User: The target is arsenate reductase from Flavobacteriaceae.

Target sequence: MSSIATNQNETILYYNSNTSLGKQTLPYLEASDRKIRTIDISKTNVTGTQWASLANKLNIFIKDLVNKEHPDFKKNYKDSTNLSEDDWIKILNANPETLKSPILIVGKKYYLIDTPSKVAPLLKTEGEDIDAQNPN

Starting antibody Fv, numbered sequentially along each chain: VH: EVQLVQSGAEVKKPGASVKVSCKASGYSSSVLGAHWVRQAPGQGLEWIGGISVVFGKAKYRRKFQGRVTMTADTSTSTVYMELSSLRSEDTAVYYCTRKQDNDGHFVPRYWGQGTLVTVSS VL: DVQVTQSPSSLSASVGDRVTITCRSSQSLDDSDGYSDLSWYLHKPGKAPQLLIYGASNRASGVPDRFSGSGSGTDFTLTISSLQPEDFATYYCLQTYSSPWTFGQGTKVEIK

Predicted complex (target, then binder):
């Protein structure tokens, strides 16, 4: 799976349905009139190329996608040093609950969602006239 | 997992208004949206409109524009549909429905039990 | 507005029969990634509609495998491979590609 939204009408959410923040963010997408696609990383593997692309578009390092305070991270990796980008990808794929924040893509812009209520203004700001577009 | 419970049956006279409620329970959310669908006797299913609480907007089918208002109360996880200037043709079972994410696509999956509204002289 | 038209409007069948219902849209229901915004519902008097098929061909959770859907673009089909007593009901296609949402007229499947 390598598809990324390429137009203003498509919106993609990468999230984990087993996390509190993932569960809280999803309903904001449900309520939207935009064409929404969701990718639940607990059920779908994200490739290393996709992780690298997401981090690059967010202008962050892959390690910044990881919640280092998560028990699944601390259990096996809290004393790890000098981890490569490939090591961080491996950690994310082996421990999808360690994804720190859902990733929202609206058109060509990428956002980390640390607060679920931020989804609404992002969808309004990036969408011009939601009522004039094909909803759902 | 989500259950939608609607208010009880109503009998109204022509010209009156009716307000039907739809309360979400189970995986309760402070973020509400719903759509309303009805079925008149001997007729098919007909979409009335939908509300998005997040965006503060409602959309109504043209034939109901001006007679229907959809609102929500997030503190009680309840959405409402009010239909005014009732006619005998508005006699129907009214359903609320809510979308669910099915493999990355939102589809109406959860439905209330239905509310019979009877408009009679 | 997008219109969807079902055929037939009714049919009579026996338990065990294969049943085919079609839904035709006035315009394509496919989005840019190839997903079709067409779903199928089962509806019995006194009960809420029940989702059977979403995205033209995907069975909803808990729906028996005798129900299948196919099609894309403007032409869609619901098939019941071996009709069971509980399948006598009215079936609706629904497009959610654009507002207003529109249902097909319904297909009543009656016992012969």
């Amino acid at each position: 799976m390598s598809s990324i939204a390429t137009n203003q009408n498509e919106t993609i959410l990468y999230y984990n349905s087993n996390t509190s923040l993932g569960k809280q963010t999803l309903p904001y997408l449900e309520a939207s009139d935009r064409k929404i696609r969701t990718i639940d990383i607990s059920k779908t593997n994200v490739t290393g190329t996709q992780w690298a692309s997401l981090a690059n578009k967010l202008n962050i390092f892959i390690k910044d996608l990881v919640n280092k305070e998560h028990p699944d991270f601390k259990k096996n990796y809290k004393d790890s040093t000098n981890l490569s980008e490939d090591d961080w990808i491996k950690i994310l794929n082996a421990n999808p609950e360690t994804l720190k924040s859902p990733i929202l893509i609206v058109g060509k812009k990428y956002y980390l969602i640390d607060t679920p209520s931020k989804v609404a203004p992002l969808l309004k700001t990036e969408g011009e006239d939601i009522d004039a577009q094909n909803p759902n | 997992e989500v259950q939608l419970v609607q208010s009880g049956a109503e009998v109204k006279k022509p010209g009156a208004s009716v307000k039907v409620s739809c309360k979400a329970s189970g995986y309760s959310s402070s973020v509400l949206g719903a759509h309303w669908v009805r079925q008149a006797p001997g007729q098919g299913l007909e979409w009335i409109g939908g509300i998005s609480v997040v965006f503060g907007k409602a959309k109504y089918r043209r034939k109901f524009q001006g007679r229907v208002t959809m609102t929500a109360d997030t503190s009680t996880s309840t959405v409402y549909m009010e239909l005014s200037s009732l006619r005998s043709e508005d006699t129907a079972v009214y359903y609320c429905t809510r979308k669910q994410d099915n493999d990355g696509h939102f589809v109406p999956r959860y439905w209330g039990q239905g509310t019979l509204v009877t408009v009679s002289s | 507005d997008v219109q969807v038209t079902q055929s037939p409007s009714s049919l009579s069948a026996s338990v065990g029969d294969r049943v085919t219902i079609t839904c035709r849209s006035s315009q394509s229901l496919d989005d840019s990634d190839g997903y079709s915004d067409l779903s199928w519902y089962l509806h019995k008097p006194g009960k809420a509609p029940q989702l059977l098929i979403y995205g033209a061909s995907n069975r909803a959770s808990g729906v028996p495998d005798r129900f299948s859907g196919s099609g894309s673009g403007t032409d869609f089909t619901l098939t019941i491979s071996s009709l069971q007593p509980e399948d006598f009901a009215t079936y609706y296609c629904l497009q959610t590609y654009s507002s207003p949402w529109t249902f097909g007229q319904g297909t009543k499947v009656e016992i012969k």

Advisor: All structures and binding changes discussed here are computational predictions, unconfirmed by measurement.

User: The first trial combines heavy-chain H105L with light-chain D37F and S99Y. Is this variant a weaker or stronger partner for the target?

Advisor: Far weaker, the prediction says. Light-chain Asp37 forms a salt bridge with target Lys35, which phenylalanine cannot do. Heavy-chain His105 only grazes target Ile36, and light-chain Ser99 has no consistent contact. The variant has no reliable pose, and the three effects cannot be separated.

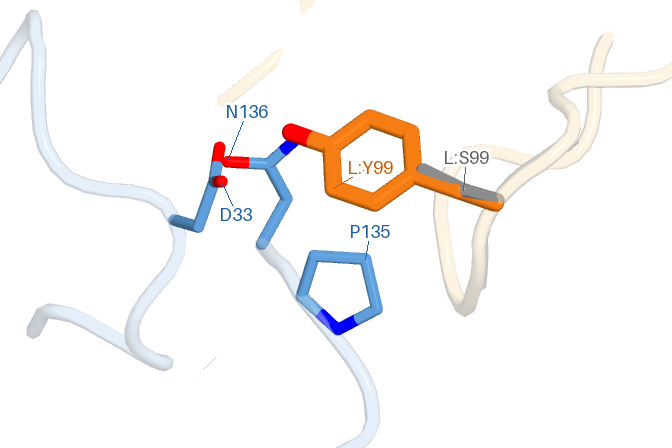
Light-chain S99Y is overlaid on the starting pose near target Asp33, Pro135 and Asn136, with the old side chain gray, the new one orange and target residues blue. Here and below, any dashes link polar atoms that lie close in one sampled model; the text follows the consensus of the predictions, so the two can differ.

User: Do heavy-chain G104E and F106L sacrifice binding strength?

Advisor: Yes, much of the predicted strength goes. Heavy-chain Gly104 makes a backbone-to-backbone hydrogen bond with target Thr38, while Phe106 in the same CDR-H3 loop rests against target Leu26, Leu29, Glu30, Ile36 and Thr38. Glutamate may crowd the backbone pairing and leucine may underfill that patch, but the new contacts are uncertain.

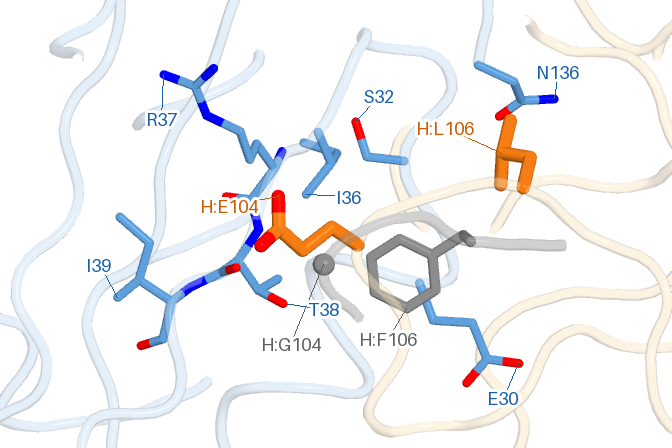
Heavy-chain F106L and G104E are overlaid on the starting pose near target Glu30, Ile36 and Thr38.

User: Does light-chain D33M strengthen binding?

Advisor: No, modelled binding gets weaker. Light-chain Asp33 pairs with the positive charge of target Arg37. The variant cannot be placed with confidence, but methionine is neutral, so losing that salt bridge is the likely cost.

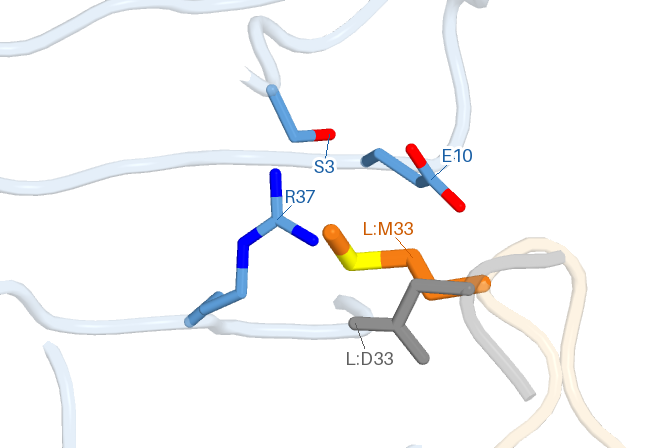
Light-chain D33M is shown on the starting pose with target Glu10 and Arg37.

User: Is the heavy-chain R98N variant a weaker or stronger partner?

Advisor: Much weaker, as computed. Heavy-chain Arg98 forms a salt bridge with Glu30 on a target helix. Asparagine is shorter and uncharged, and no dependable pose emerges. Since the mutation stands alone, that charge pair looks important.

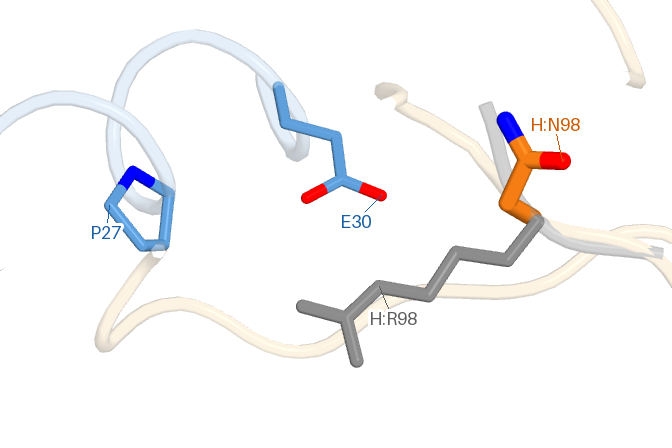
Heavy-chain R98N is shown on the starting pose with target Pro27 and Glu30.

User: Do heavy-chain K99Q and G104D with light-chain D33I cost binding strength?

Advisor: Yes, a large loss is predicted. Heavy-chain Lys99 hydrogen bonds to the backbone of target Glu30 and Ser32, which neutral glutamine may do less well. The other mutations add a side chain to the glycine facing target Thr38 and remove the charge facing target Arg37. With no clear pose, any of them could contribute.

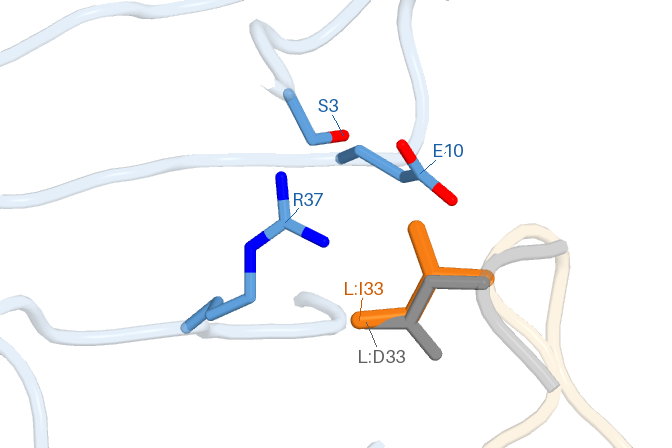
Light-chain D33I is overlaid on the starting pose near target Glu10 and Arg37.

User: Do heavy-chain R98A and K99Y with light-chain D37L strengthen binding?

Advisor: No, binding is expected to be far weaker. Heavy-chain Arg98 and Lys99 both engage target Glu30, and light-chain Asp37 pairs with target Lys35. All three replacements are neutral, so lost charge matching is a plausible cause, although their contacts cannot be resolved.

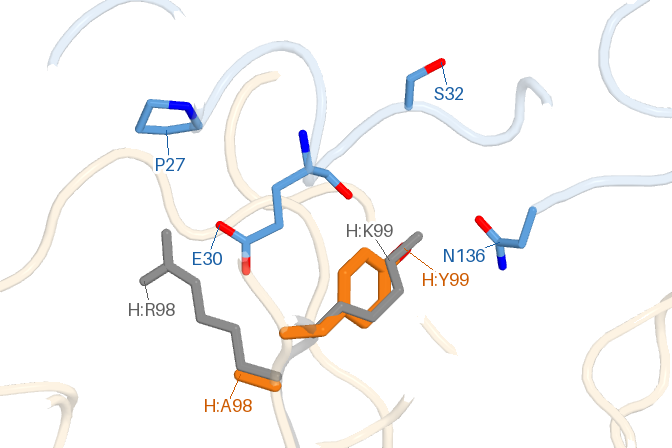
Heavy-chain K99Y and R98A appear on the starting pose with target Pro27, Glu30 and Ser32.

User: Does heavy-chain K57I make a weaker or stronger partner?

Advisor: Stronger, by the prediction. Neither lysine nor isoleucine holds a steady target contact at this CDR-H2 position in this comparison. The pose shifts and heavy-chain Val54 loses contact with target Ala120, so the contacts do not explain the gain. K57I enters the parent sequence, the running best on which each trial is built.

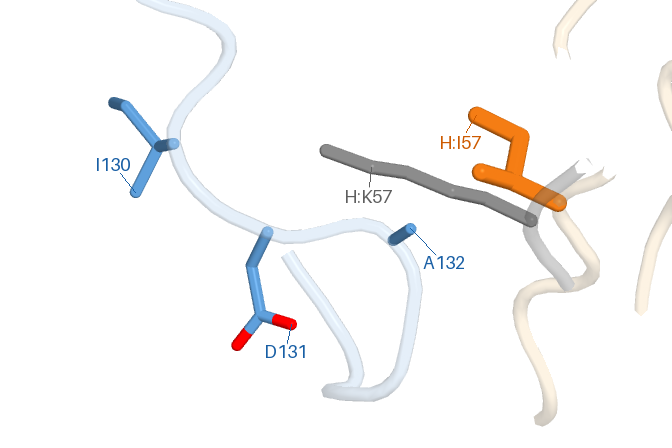
Heavy-chain K57I is shown with target Ile130, Asp131 and Ala132.

User: Does light-chain D37Y sacrifice binding strength?

Advisor: Yes, computed strength drops sharply. Tyrosine cannot keep the aspartate's salt bridge to target Lys35, and the variant has no trustworthy pose. Phenylalanine and leucine here came with other mutations, but this isolated change suggests that the site prefers a small acidic side chain.

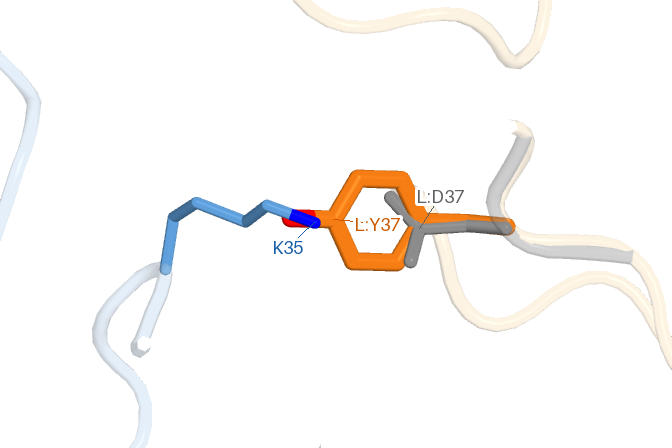
Light-chain D37Y is overlaid on the parent pose beside target Lys35.

User: Does heavy-chain G104S strengthen binding?

Advisor: No, predicted binding gets far weaker. The glycine pairs its backbone with Thr38 on a target strand, and even serine leaves the pose uncertain. There may be no room for a side chain, or the loop may need backbone angles that glycine adopts most easily. Either would also fit the glutamate and aspartate variants.

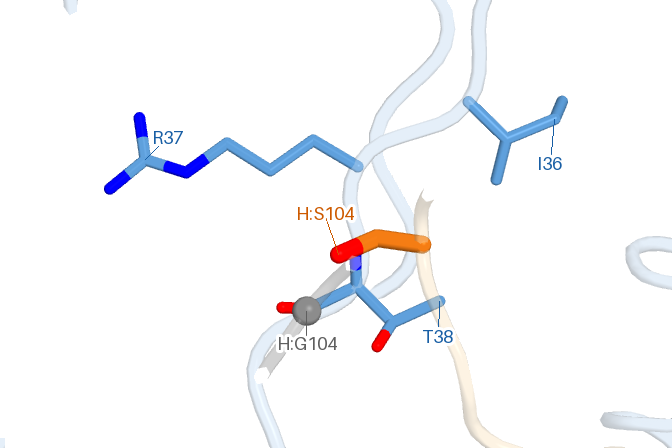
Heavy-chain G104S appears on the parent pose with target Ile36, Arg37 and Thr38.

User: Is the variant with heavy-chain K59N, R98Y and H105I a weaker or stronger partner?

Advisor: Far weaker, as modelled. It removes the charges that heavy-chain Lys59 and Arg98 offer to target Asp33 and Glu30, respectively. Heavy-chain His105 only brushes target Lys35 and Ile36. The new contacts are unclear. R98N suggests that losing the arginine could be enough, but this trial does not isolate it.

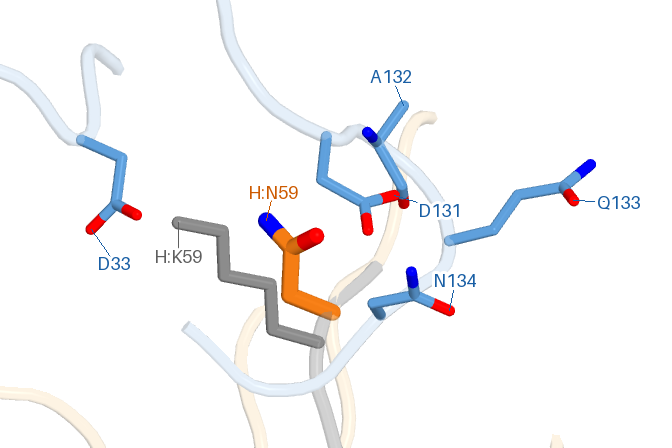
Heavy-chain K59N is overlaid on the parent pose near target Asp33 and Asp131.

User: Do heavy-chain I57L and F106G give up binding strength?

Advisor: Yes, the predicted loss is large. Heavy-chain Ile57 has no stable contact in the parent sequence's pose, whereas F106G removes the ring spanning the target helix at Leu26 and strand at Ile36. That missing ring is the likelier cause, though the mutations come together and give no reliable pose.

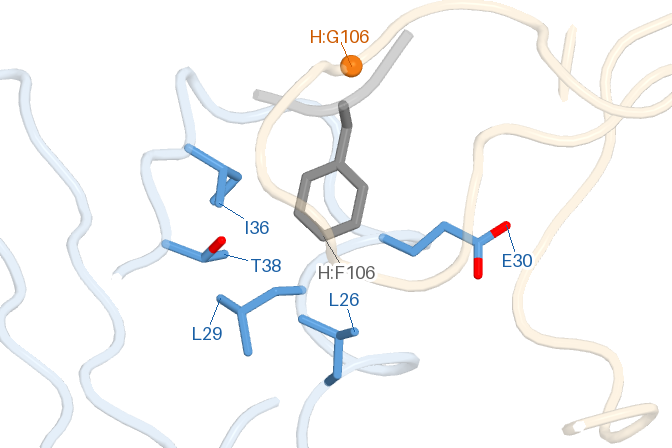
Heavy-chain F106G appears on the parent pose with target Leu26, Leu29, Glu30, Ile36 and Thr38.

User: Do heavy-chain F55W, K59H and H105W strengthen binding?

Advisor: No, computed binding is much weaker. Heavy-chain Phe55 lies against target Ala120 and Leu123, and heavy-chain His105 skims target Lys35 and Ile36. Tryptophan could be too bulky at either site, and a mostly neutral histidine would poorly replace the lysine paired with target Asp33. No dependable pose distinguishes these possibilities.

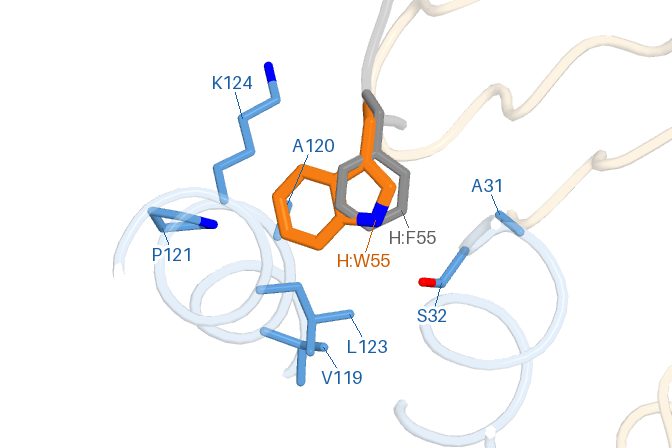
Heavy-chain F55W is overlaid on the parent pose near target Ala31, Ala120 and Leu123.

User: Do heavy-chain L32A, F55Y and D101L make a weaker or stronger partner?

Advisor: Far stronger, the prediction indicates. Heavy-chain Ala32 lightly touches target Pro27 and Glu30, where leucine had no steady contact. Heavy-chain Tyr55 keeps the contact with target Ala120 but not Leu123. Heavy-chain Leu101 trades the aspartate's hydrogen bond to target Thr38 for nonpolar packing against target Leu26.

Elsewhere, the backbone of heavy-chain Gly104 gains another hydrogen bond to target Thr38, while light-chain Ser32 loses one to target Asn7. A closer fit along the target helix may explain the gain, but no single mutation can be credited. All three join the parent sequence.

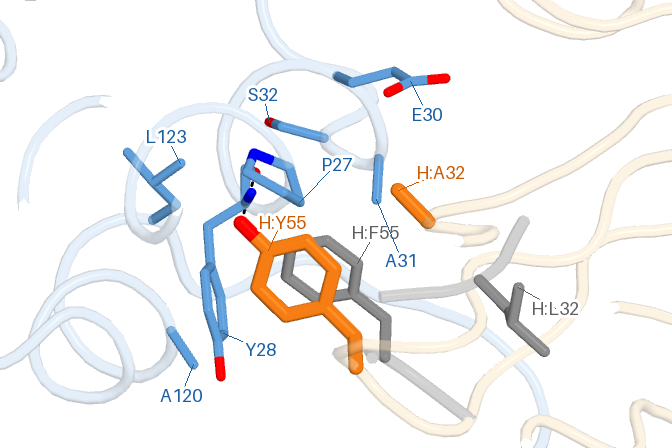
Heavy-chain F55Y and L32A are shown with target Pro27, Glu30, Ala120 and Leu123.

User: Do heavy-chain S30L and H105R sacrifice binding strength?

Advisor: No, predicted strength improves. Heavy-chain position 30 has no consistent contact before or after. Heavy-chain Arg105 packs against target Arg37, where histidine only grazed target Ile36 and Arg37. This brings like charges close, although arginines can stack despite their repulsion.

Heavy-chain Phe106 also gains contact with target Thr38, and the backbone of light-chain Tyr97 gains a hydrogen bond to target Lys35. These additions may outweigh the charge penalty. Both mutations are carried forward, with their separate effects unknown.

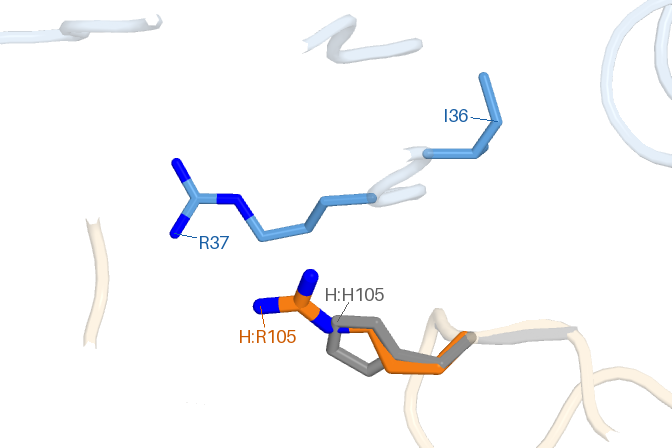
Heavy-chain H105R is shown with target Ile36 and Arg37.

User: Do heavy-chain V54K and K59E strengthen binding?

Advisor: No, modelled binding falls steeply. Heavy-chain Val54 rests on target Pro27 and Tyr28, a largely nonpolar surface that may suit lysine poorly. K59E reverses the charge facing target Asp33, probably turning a salt bridge into repulsion. The variant's pose is too uncertain to confirm either idea.

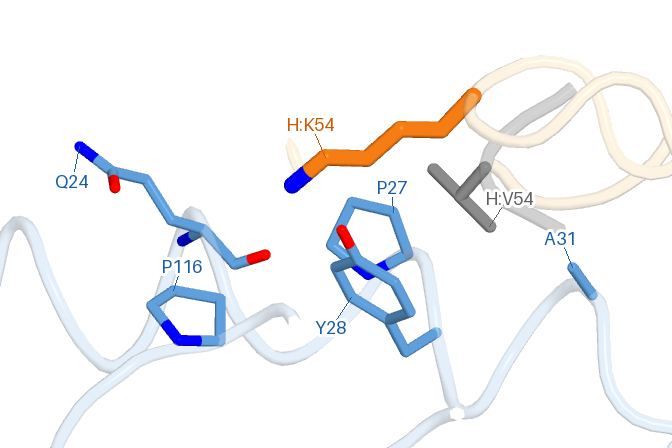
Heavy-chain V54K appears on the parent pose with target Pro27 and Tyr28.

User: Is the heavy-chain S52V variant a weaker or stronger partner?

Advisor: Weaker, as predicted. Heavy-chain Ser52 hydrogen bonds to the backbone of target Ala31, whereas valine only packs there. The pose shifts: heavy-chain His35 picks up a hydrogen bond to that backbone and touches target Asp33, and heavy-chain Lys99 meets target Ala31. Meanwhile, heavy-chain Ile51, Val54 and Tyr55 lose contact with target Ile130, Pro27 and Ala31, respectively. The serine hydroxyl may help seat CDR-H2.

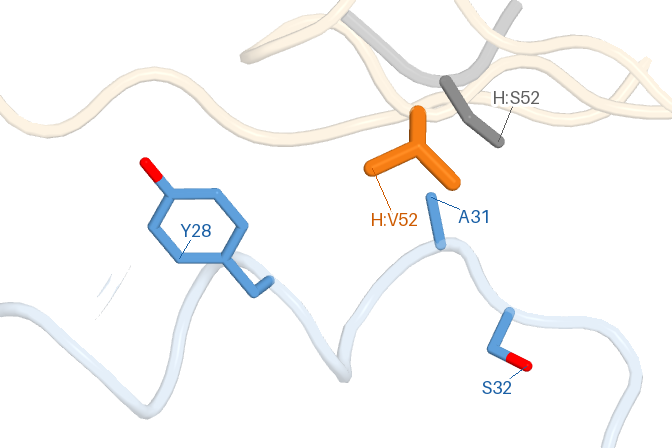
Heavy-chain S52V is shown with target Tyr28, Ala31 and Ser32.

User: Do heavy-chain A32M, A58H and G104Q cost binding strength?

Advisor: Yes, a great deal in the prediction. Heavy-chain Ala32 fits against target Pro27 and Glu30, while heavy-chain Ala58 and Gly104 pair backbones with target Glu128 and Thr38, respectively. Larger side chains may crowd these sites, though no firm pose is available. G104S suggests that replacing the glycine could suffice.

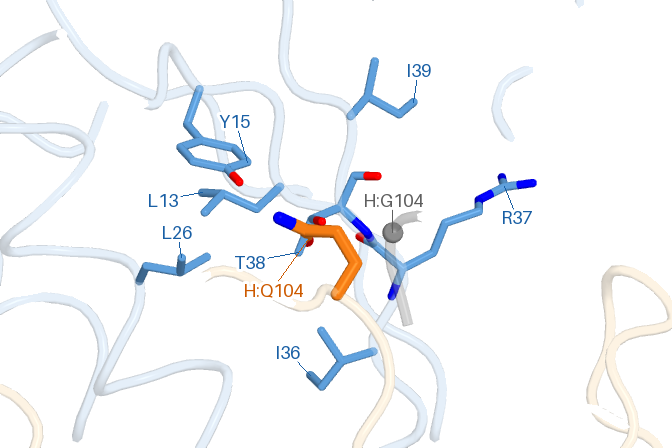
Heavy-chain G104Q is overlaid on the parent pose near target Tyr15, Arg37 and Thr38.

User: Which design ranks best overall?

Advisor: The one carrying heavy-chain S30L, L32A, F55Y, K57I, D101L and H105R. It is predicted to bind far better than the start, with a confidently modelled interface.

Its sequence is: VH: EVQLVQSGAEVKKPGASVKVSCKASGYSSLVAGAHWVRQAPGQGLEWIGGISVVYGIAKYRRKFQGRVTMTADTSTSTVYMELSSLRSEDTAVYYCTRKQLNDGRFVPRYWGQGTLVTVSS VL: DVQVTQSPSSLSASVGDRVTITCRSSQSLDDSDGYSDLSWYLHKPGKAPQLLIYGASNRASGVPDRFSGSGSGTDFTLTISSLQPEDFATYYCLQTYSSPWTFGQGTKVEIK

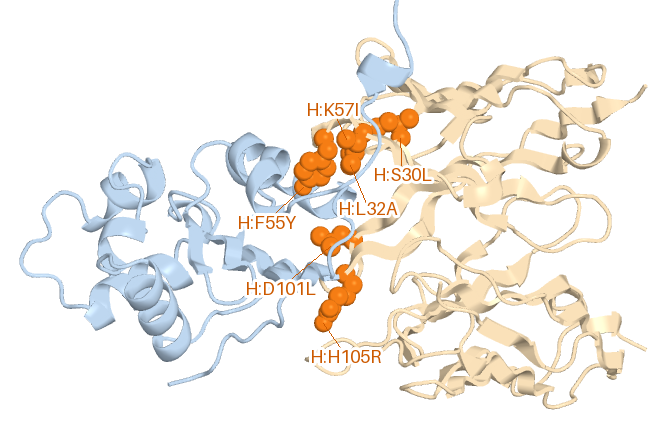
The whole final complex shows the target in pale blue, the binder in pale orange and side chains that differ from the start as orange spheres.

User: What does this target want from a binder?

Advisor: The predictions favor matched charges: heavy-chain Arg98 against target Glu30, and light-chain Asp33 and Asp37 against target Arg37 and Lys35. Heavy-chain Lys99 and Lys59 also engage target Glu30 and Asp33, respectively, though neither is varied alone.

In CDR-H3, they favor Gly104 for backbone pairing with target Thr38, and aromatic Phe106 across the target helix and strand. In CDR-H2, they favor the small hydroxyl side chain of Ser52, and nonpolar Ile57, which in the best design lies along target Thr125 to Glu128. Small Ala32, aromatic Tyr55 and nonpolar Leu101 on the heavy chain are favored as a group, as are its Leu30 and Arg105.

They disfavor neutralizing or reversing the salt bridges and, on the heavy chain, adding a side chain at Gly104, shrinking Phe106 or removing the Ser52 hydroxyl.